# Mutating a nanobody against ribosomal protein L17

The target is bacterial 50S ribosomal protein L17: MRHRNTKAILNRPADQRKALVRNLLTNLFEHGTIKTTEAKAKAAAREAEKLITRIKGREEAHNAIRDLKQVIFTEKASKNALAYADKSTKTSGFTRVTKLGFRAGDNSLLVQVELIQD

The starting binder is a nanobody: QVQLVEYGGGSVQAGGYLRLSCVASGSTSSISIMGWYRQAPGKERELVASINSRGRALYADSVKGRFTISRDNAKNTVYLQMNSLKPEDTAVYYCAAVTDEPIYVFYWGQGTQVTVSS

Predicted complex (target, then binder):
Amino acid sequence: MRHRNTKAILNRPADQRKALVRNLLTNLFEHGTIKTTEAKAKAAAREAEKLITRIKGREEAHNAIRDLKQVIFTEKASKNALAYADKSTKTSGFTRVTKLGFRAGDNSLLVQVELIQD
Amino acid sequence: QVQLVEYGGGSVQAGGYLRLSCVASGSTSSISIMGWYRQAPGKERELVASINSRGRALYADSVKGRFTISRDNAKNTVYLQMNSLKPEDTAVYYCAAVTDEPIYVFYWGQGTQVTVSS
């Protein structure tokens, strides 16, 4: 190729993984819990911990909202994440991952990720 | 739409054995994973064992080698053989069922008491 048109690079595997994790986080904050495969759950839990820590460290709400909008797809999930961070007295360990069992189709380990309420 | 009924709980001396069973009824064709959870006083509920419709089992580390889960798909029944029981196995044991994707619905039994005296 003489050069690449950047439009032709859309939907690379890395972009699909980012979107998947962002959807999982959005669902986690909308519902308080998600059920998914272990690998996806670990990624989502890690990113949720980082996001909560970052927004808890913001002195100004508009900066926390900006951080959330870079990751979360819905306003409802963003508002829930802010409410969780404001209410929580924890400094870490915001999520719990619980094993459920193996899916019959491909034997992937199914797990639940939940936001810990205190 | 799924009801779970546990049988076989009770009191036993340390080193003894018990066999729990759980019968699922109702809309059972969508059940993928069946299993057992337990909750001791003042502790969080934890997975003991689960088994999928193809017989693949998952065990908590604390029960490996002592407990065996099995399943009769024709009877929609899951069994937990508990051998070499210890006082720390004392808990309420709950049967659980999880439906297939895309919606992983959790159903719980009412629980059965298992007490292991030293």

The site lies mostly on the target's strands, around Lys35 and the stretch from Arg96 to Leu110, with a helix alongside. The nanobody's CDR1 and CDR2 loops meet target Leu100 to Ala104, while CDR3 reaches target Lys35 and Arg103. Numbering runs sequentially along each chain, with no antibody scheme, and every mutation is in the binder. All structures and binding outcomes here are computed predictions, not measurements.

1. Arg56 in CDR2 rests on target Phe102, while Tyr104 in CDR3 touches target Lys35, Arg103 and Leu110 and hydrogen bonds to that arginine. Is Arg56Gly + Tyr104Ile an improvement over the starting design? No, it's a predicted step backward. Gly56 makes no lasting contact, Ile104 keeps only Lys35, and binder Glu101 loses its salt bridge to Arg103. Either smaller side chain could be responsible.

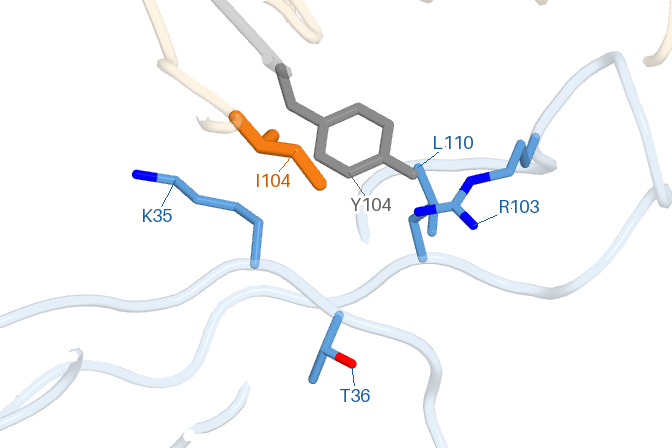
Tyr104Ile near target Lys35, Arg103 and Leu110, with the old side chain gray, the new one orange and target residues blue. Throughout, dashed lines are the polar contacts of just the one model drawn; the text counts only contacts that most of the models share.

2. Asn52 in CDR2 hydrogen bonds to target Asn107 and the backbone of target Phe102. Which way does Asn52Asp shift affinity? Sharply downward, by prediction, and the model finds no convincing pose. Aspartate has nearly the same shape but is charged and cannot donate a hydrogen bond, so the amide's donor role probably matters.

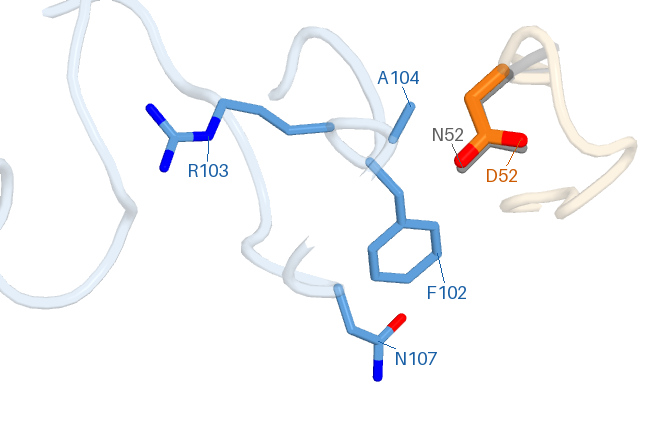
Asn52Asp beside target Phe102, Arg103, Ala104 and Asn107.

3. Glu101 in CDR3 forms a salt bridge with target Arg103. After Glu101Leu, how well does this binder bind? Probably about as well as before. Leucine finds no stable partner, and binder Ile33 picks up target Leu100. The salt bridge seems dispensable, as charge pairs exposed to water often are.

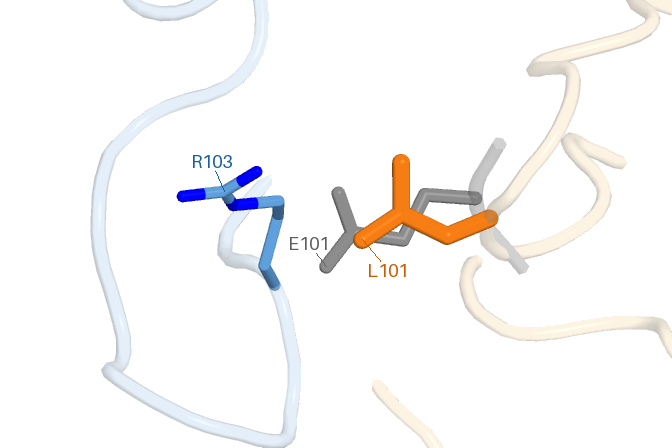
Glu101Leu and target Arg103.

4. Arg56 lies against target Phe102. Does Arg56Gly alone improve on the running best, still the starting design? No, predicted binding falls. The contact with the ring disappears, and a new one between binder Asn52 and target Ala104 doesn't compensate. Glycine likely leaves the ring less covered and loosens the loop. This mutation could account for the first variant's decline by itself.

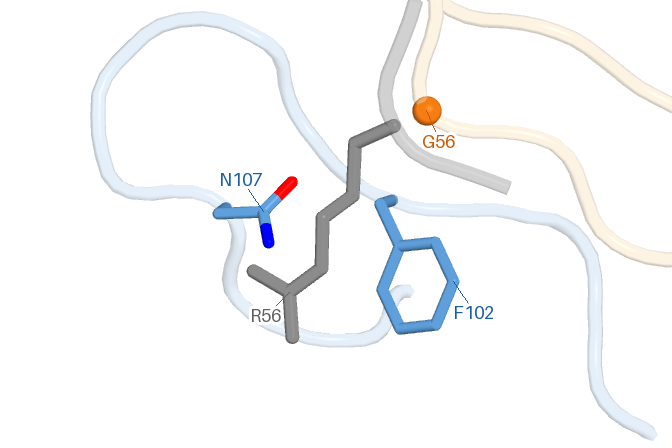
Arg56Gly near target Phe102 and Asn107.

5. Arg56 covers target Phe102, while Pro102 in CDR3 has no regular contact. In which direction does Arg56Ile + Pro102Asn move affinity? Strongly upward in the prediction, and both mutations enter the running best. Ile56 stays on the ring, Asn102 adds a backbone hydrogen bond to target Lys35, and binder Val98 also meets that lysine. The Glu101 salt bridge and binder Asn52's bond to target Asn107 are lost. Isoleucine may suit the aromatic surface, and removing proline may let CDR3 resettle, but the two effects can't be separated.

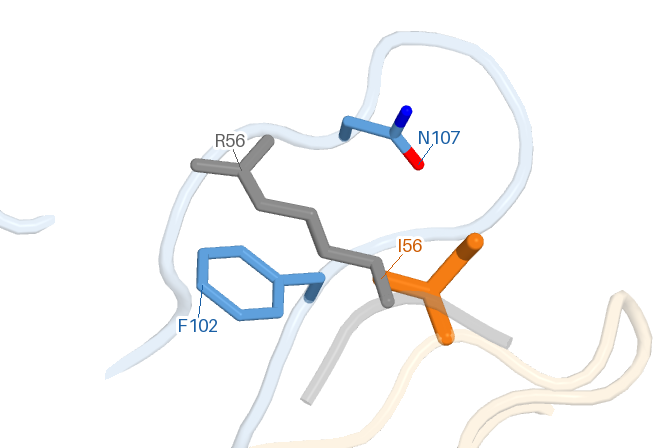
Arg56Ile near target Phe102 and Asn107.

6. Ile33 in CDR1 touches target Gly101, Phe102 and Leu110, and Phe106 in CDR3 now spans target Thr33, Ile34, Lys35, Leu100 and Gln112. How well does Ile33Val + Phe106Leu bind? Probably less well than the running best. Val33 retains only Gly101 and Leu106 only Lys35. Binder Thr99 and Asn102 also lose their backbone bonds to Lys35. Thinner packing at either position may unseat CDR3, despite some hydrogen bonds regained elsewhere.

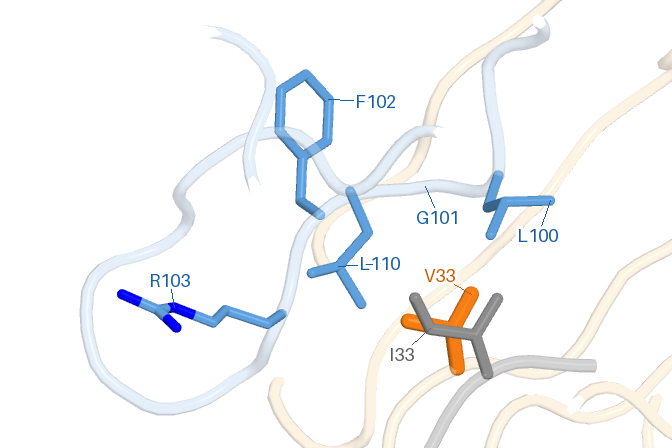
Ile33Val beside target Leu100 to Arg103 and Leu110.

7. Leu58 in CDR2 sits against target Lys99 and Phe102. Is Leu58Ile an improvement? No, it's predicted to be on par, and leucine stays. Isoleucine trades Lys99 for target Gly101 while holding on to Phe102, which suggests that either hydrophobic shape covers this patch adequately.

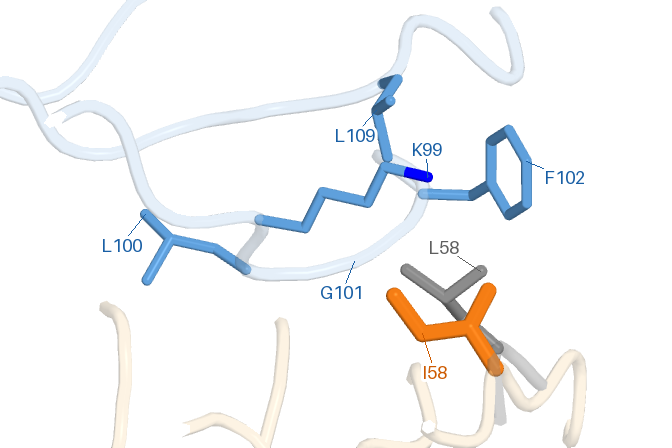
Leu58Ile beside target Lys99 to Phe102 and Leu109.

8. Tyr104 now leans on target His31 in the helix, and Phe106 covers the patch around target Lys35 and Leu100. Where does Tyr104Lys + Phe106Tyr send affinity? Downward; it likely drops. Lys104 has no persistent contact, and Tyr106 keeps only Leu100. A positive charge may be unwelcome on this basic protein, or the added hydroxyl may fit poorly against the strands.

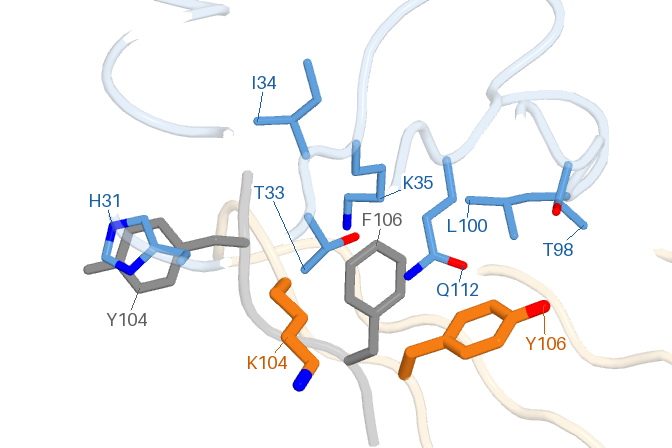
Tyr104Lys and Phe106Tyr among target His31, Thr33, Ile34, Lys35, Leu100 and Gln112.

9. Asn52 bonds to the backbone of target Phe102 and touches target Ala104. Ile103 in CDR3 contacts target Asn27 and Ile34 and pairs backbone to backbone with target Lys35. After Asn52Ala + Ile103Tyr, how does binding look? Probably far weaker, with no reliable pose. Alanine, like aspartate, lacks the side-chain donor, which might be explanation enough. Tyrosine could also crowd the space beside the helix.

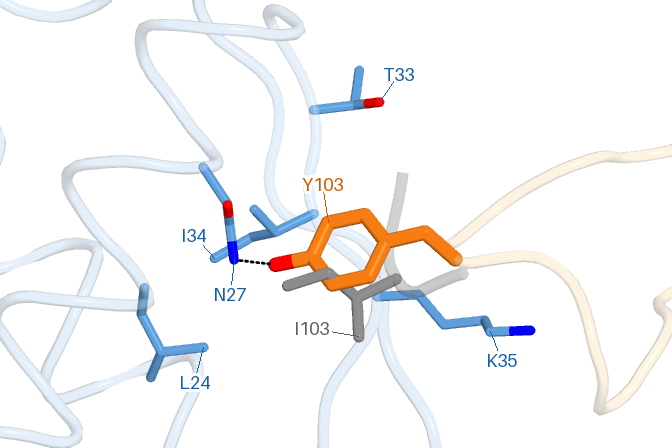
Ile103Tyr among target Leu24, Asn27, Thr33, Ile34 and Lys35.

10. Arg54 in CDR2 rests on target Ala104, in a loop. Does Arg54Tyr beat the running best? No, the two are level in predicted binding, so arginine remains. Tyrosine touches the same alanine. Such a small contact apparently doesn't depend on whether the side chain is charged or aromatic.

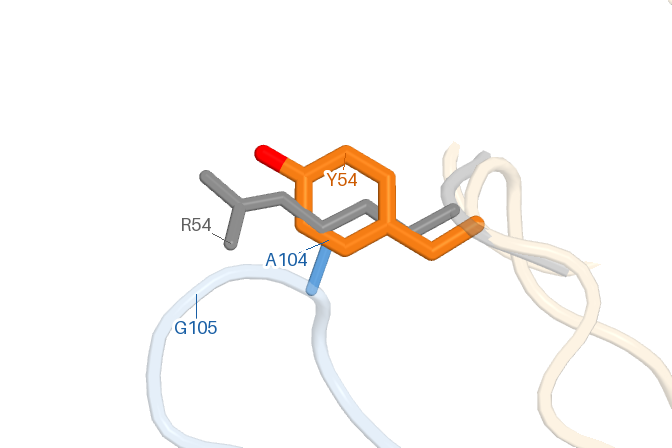
Arg54Tyr beside target Ala104 and Gly105.

11. Ile33 meets target Gly101, Phe102 and Leu110, and Ser50 in CDR2 hydrogen bonds to the backbone of target Leu100. Which way does Ile33Leu + Ser50Lys push affinity? Steeply downward, as modelled, leaving no trustworthy pose. A long, charged lysine may not fit where serine reaches the strand, although the altered branching at position 33 could contribute too.

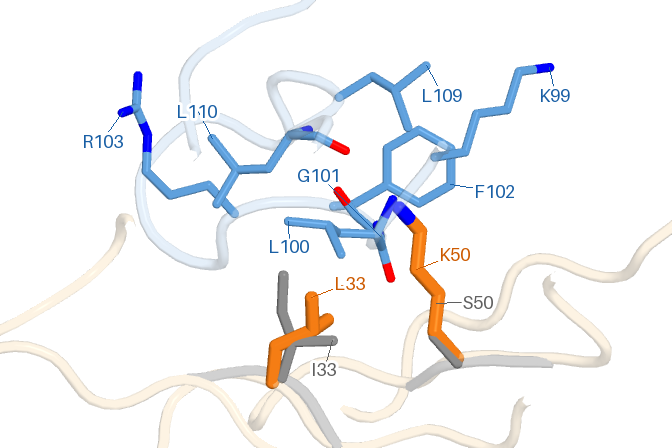
Ile33Leu and Ser50Lys laid onto the earlier design's pose, near target Lys99 to Arg103 and Leu110.

12. Ser53 in CDR2 only grazes target Ala104. How well does the binder do after Ser53Trp? It probably binds about as well as before, and serine is kept. Tryptophan makes fuller contact with the alanine, while binder Ile33 slips off target Leu110. This edge of the site seems to have room for bulk without rewarding it.

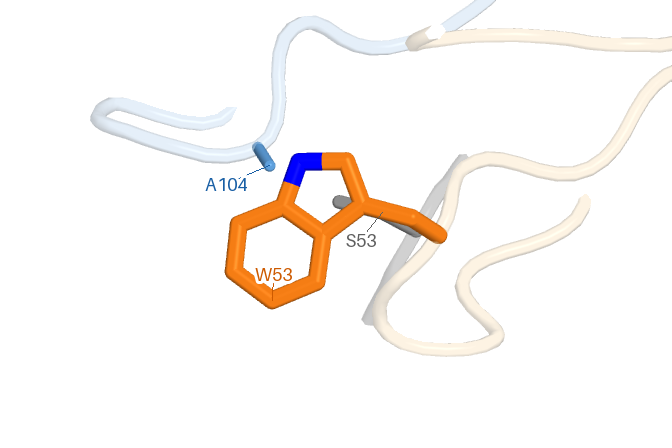
Ser53Trp and target Ala104.

13. Phe106 lies across target Thr33, Ile34, Lys35, Leu100 and Gln112. Is Phe106Ile an improvement over the running best? Yes, a predicted improvement, and it is carried forward. Isoleucine keeps Lys35, Leu100 and Gln112, while framework Tyr37 gains target Thr98 and binder Ile103 leaves target Ile34. The contacts don't fully explain the gain. Isoleucine's branching near the backbone favors extended chains and may seat CDR3 better. Leucine and tyrosine lack that feature, though both were tried only with another mutation.

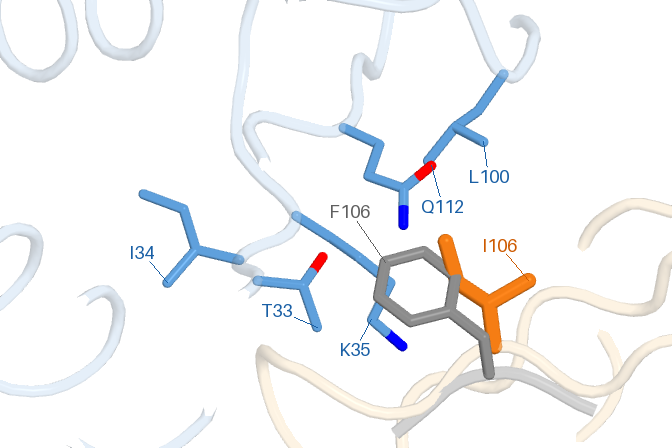
Phe106Ile among target Thr33, Ile34, Lys35, Leu100 and Gln112.

14. Ser50 bonds to the backbone of target Leu100, while Ile103 touches target Asn27 and pairs with the Lys35 backbone. What does Ser50Phe + Ile103Trp do to affinity? It likely drops a long way, and no dependable pose emerges. Both mutations put large rings where the binder approaches the target's main chain, so either might force the surfaces apart.

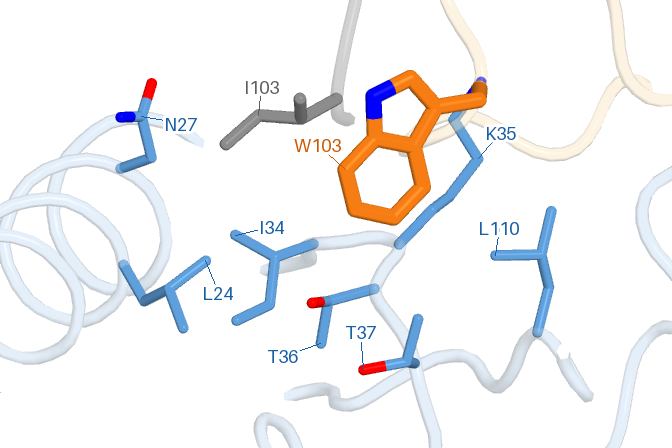
Ile103Trp laid onto the earlier design's pose, near target Leu24, Asn27, Ile34 and Lys35.

15. Ser50 holds the backbone of target Leu100, and Ala57 in CDR2 just brushes target Phe102. After Ser50Arg + Ala57Leu, how well does this binder bind? Probably much less well, and the model cannot place it with confidence. Lysine, phenylalanine and arginine at position 50 share this outcome, pointing to a lack of room. Each came with another mutation, however, so the case is circumstantial.

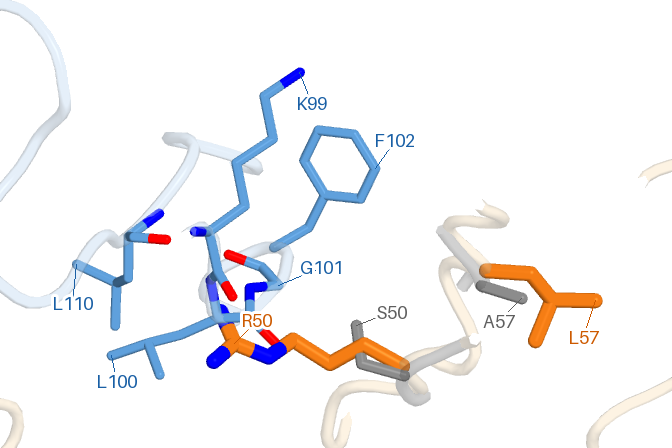
Ser50Arg and Ala57Leu laid onto the earlier design's pose, near target Lys99 to Phe102 and Leu110.

16. Thr99 and Val105 in CDR3 each hydrogen bond to target Lys35 through their backbones. Does Thr99Trp + Val105His improve on the running best? No, it's expected to bind more weakly. Both new residues only skim the lysine, and binder Tyr104 loses target Thr33. The bonds belong to the main chain, but the compact, branched side chains may be what shapes the loop to make them.

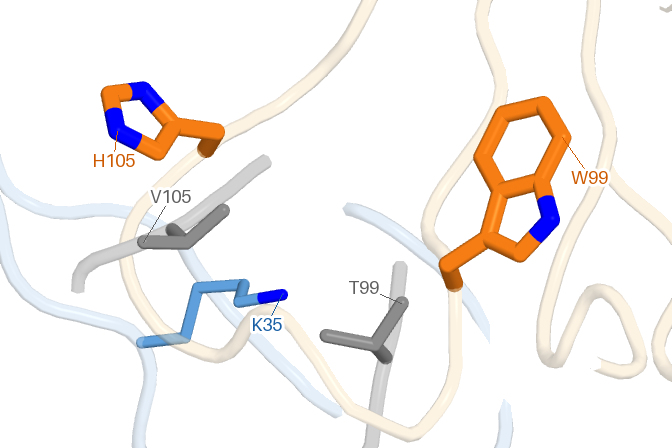
Thr99Trp and Val105His around target Lys35.

17. Ile33 sits on target Gly101 and Phe102, and Ile103 lies against target Asn27 while pairing with the Lys35 backbone. In which direction does Ile33Glu + Ile103Asp shift affinity? Far downward, by prediction, with no credible pose. Acids might seem a match for a basic ribosomal protein, but burying a charge at either packing position probably costs more than the attraction repays.

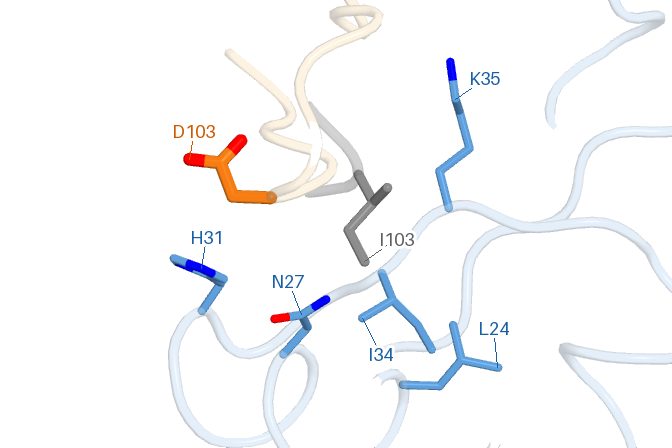
Ile103Asp among target Leu24, Asn27, His31, Ile34 and Lys35.

The best design overall is variant 13, carrying Arg56Ile + Pro102Asn + Phe106Ile. It has a confidently modelled interface and is predicted to bind far better than the start: QVQLVEYGGGSVQAGGYLRLSCVASGSTSSISIMGWYRQAPGKERELVASINSRGIALYADSVKGRFTISRDNAKNTVYLQMNSLKPEDTAVYYCAAVTDENIYVIYWGQGTQVTVSS

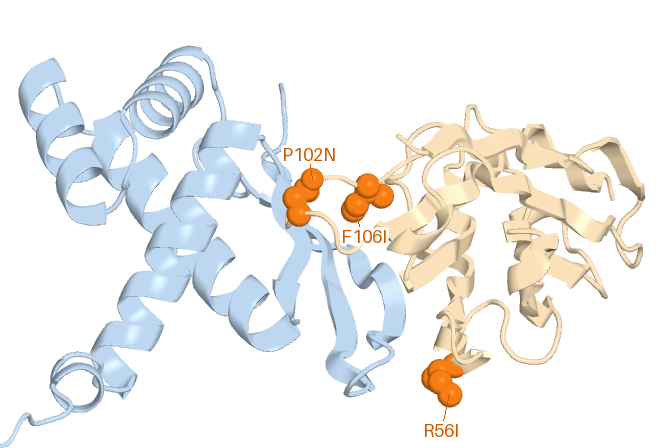
The final complex, with the target pale blue, the binder pale orange and side chains that differ from the start as orange spheres.

So what does L17 want from a binder? Along target Leu100 to Phe102, the predictions favor small polar side chains that bond to the backbone, namely binder Ser50 and Asn52. Around them go hydrophobic ones: Ile33, a ring-covering residue such as Ile56, and leucine or isoleucine at 58. The framework extends this surface, with Tyr37 on target Thr98 and Lys99, and Arg45 paired with target Glu114.

At target Lys35, they favor a CDR3 that offers backbone hydrogen bonds from positions 99, 102, 103 and 105, with compact, branched side chains at 99, 103, 105 and 106. Isoleucine at 106 is the one gain isolated by a single mutation. Binder positions 53, 54 and 101 tolerated the substitutions tried, without benefit.

The clearest things to avoid are aspartate at binder position 52 and glycine at 56. On the weaker evidence of paired mutations, the predictions also disfavor bulk at 50, large rings at 99, 103 and 105, and acids at 33 and 103.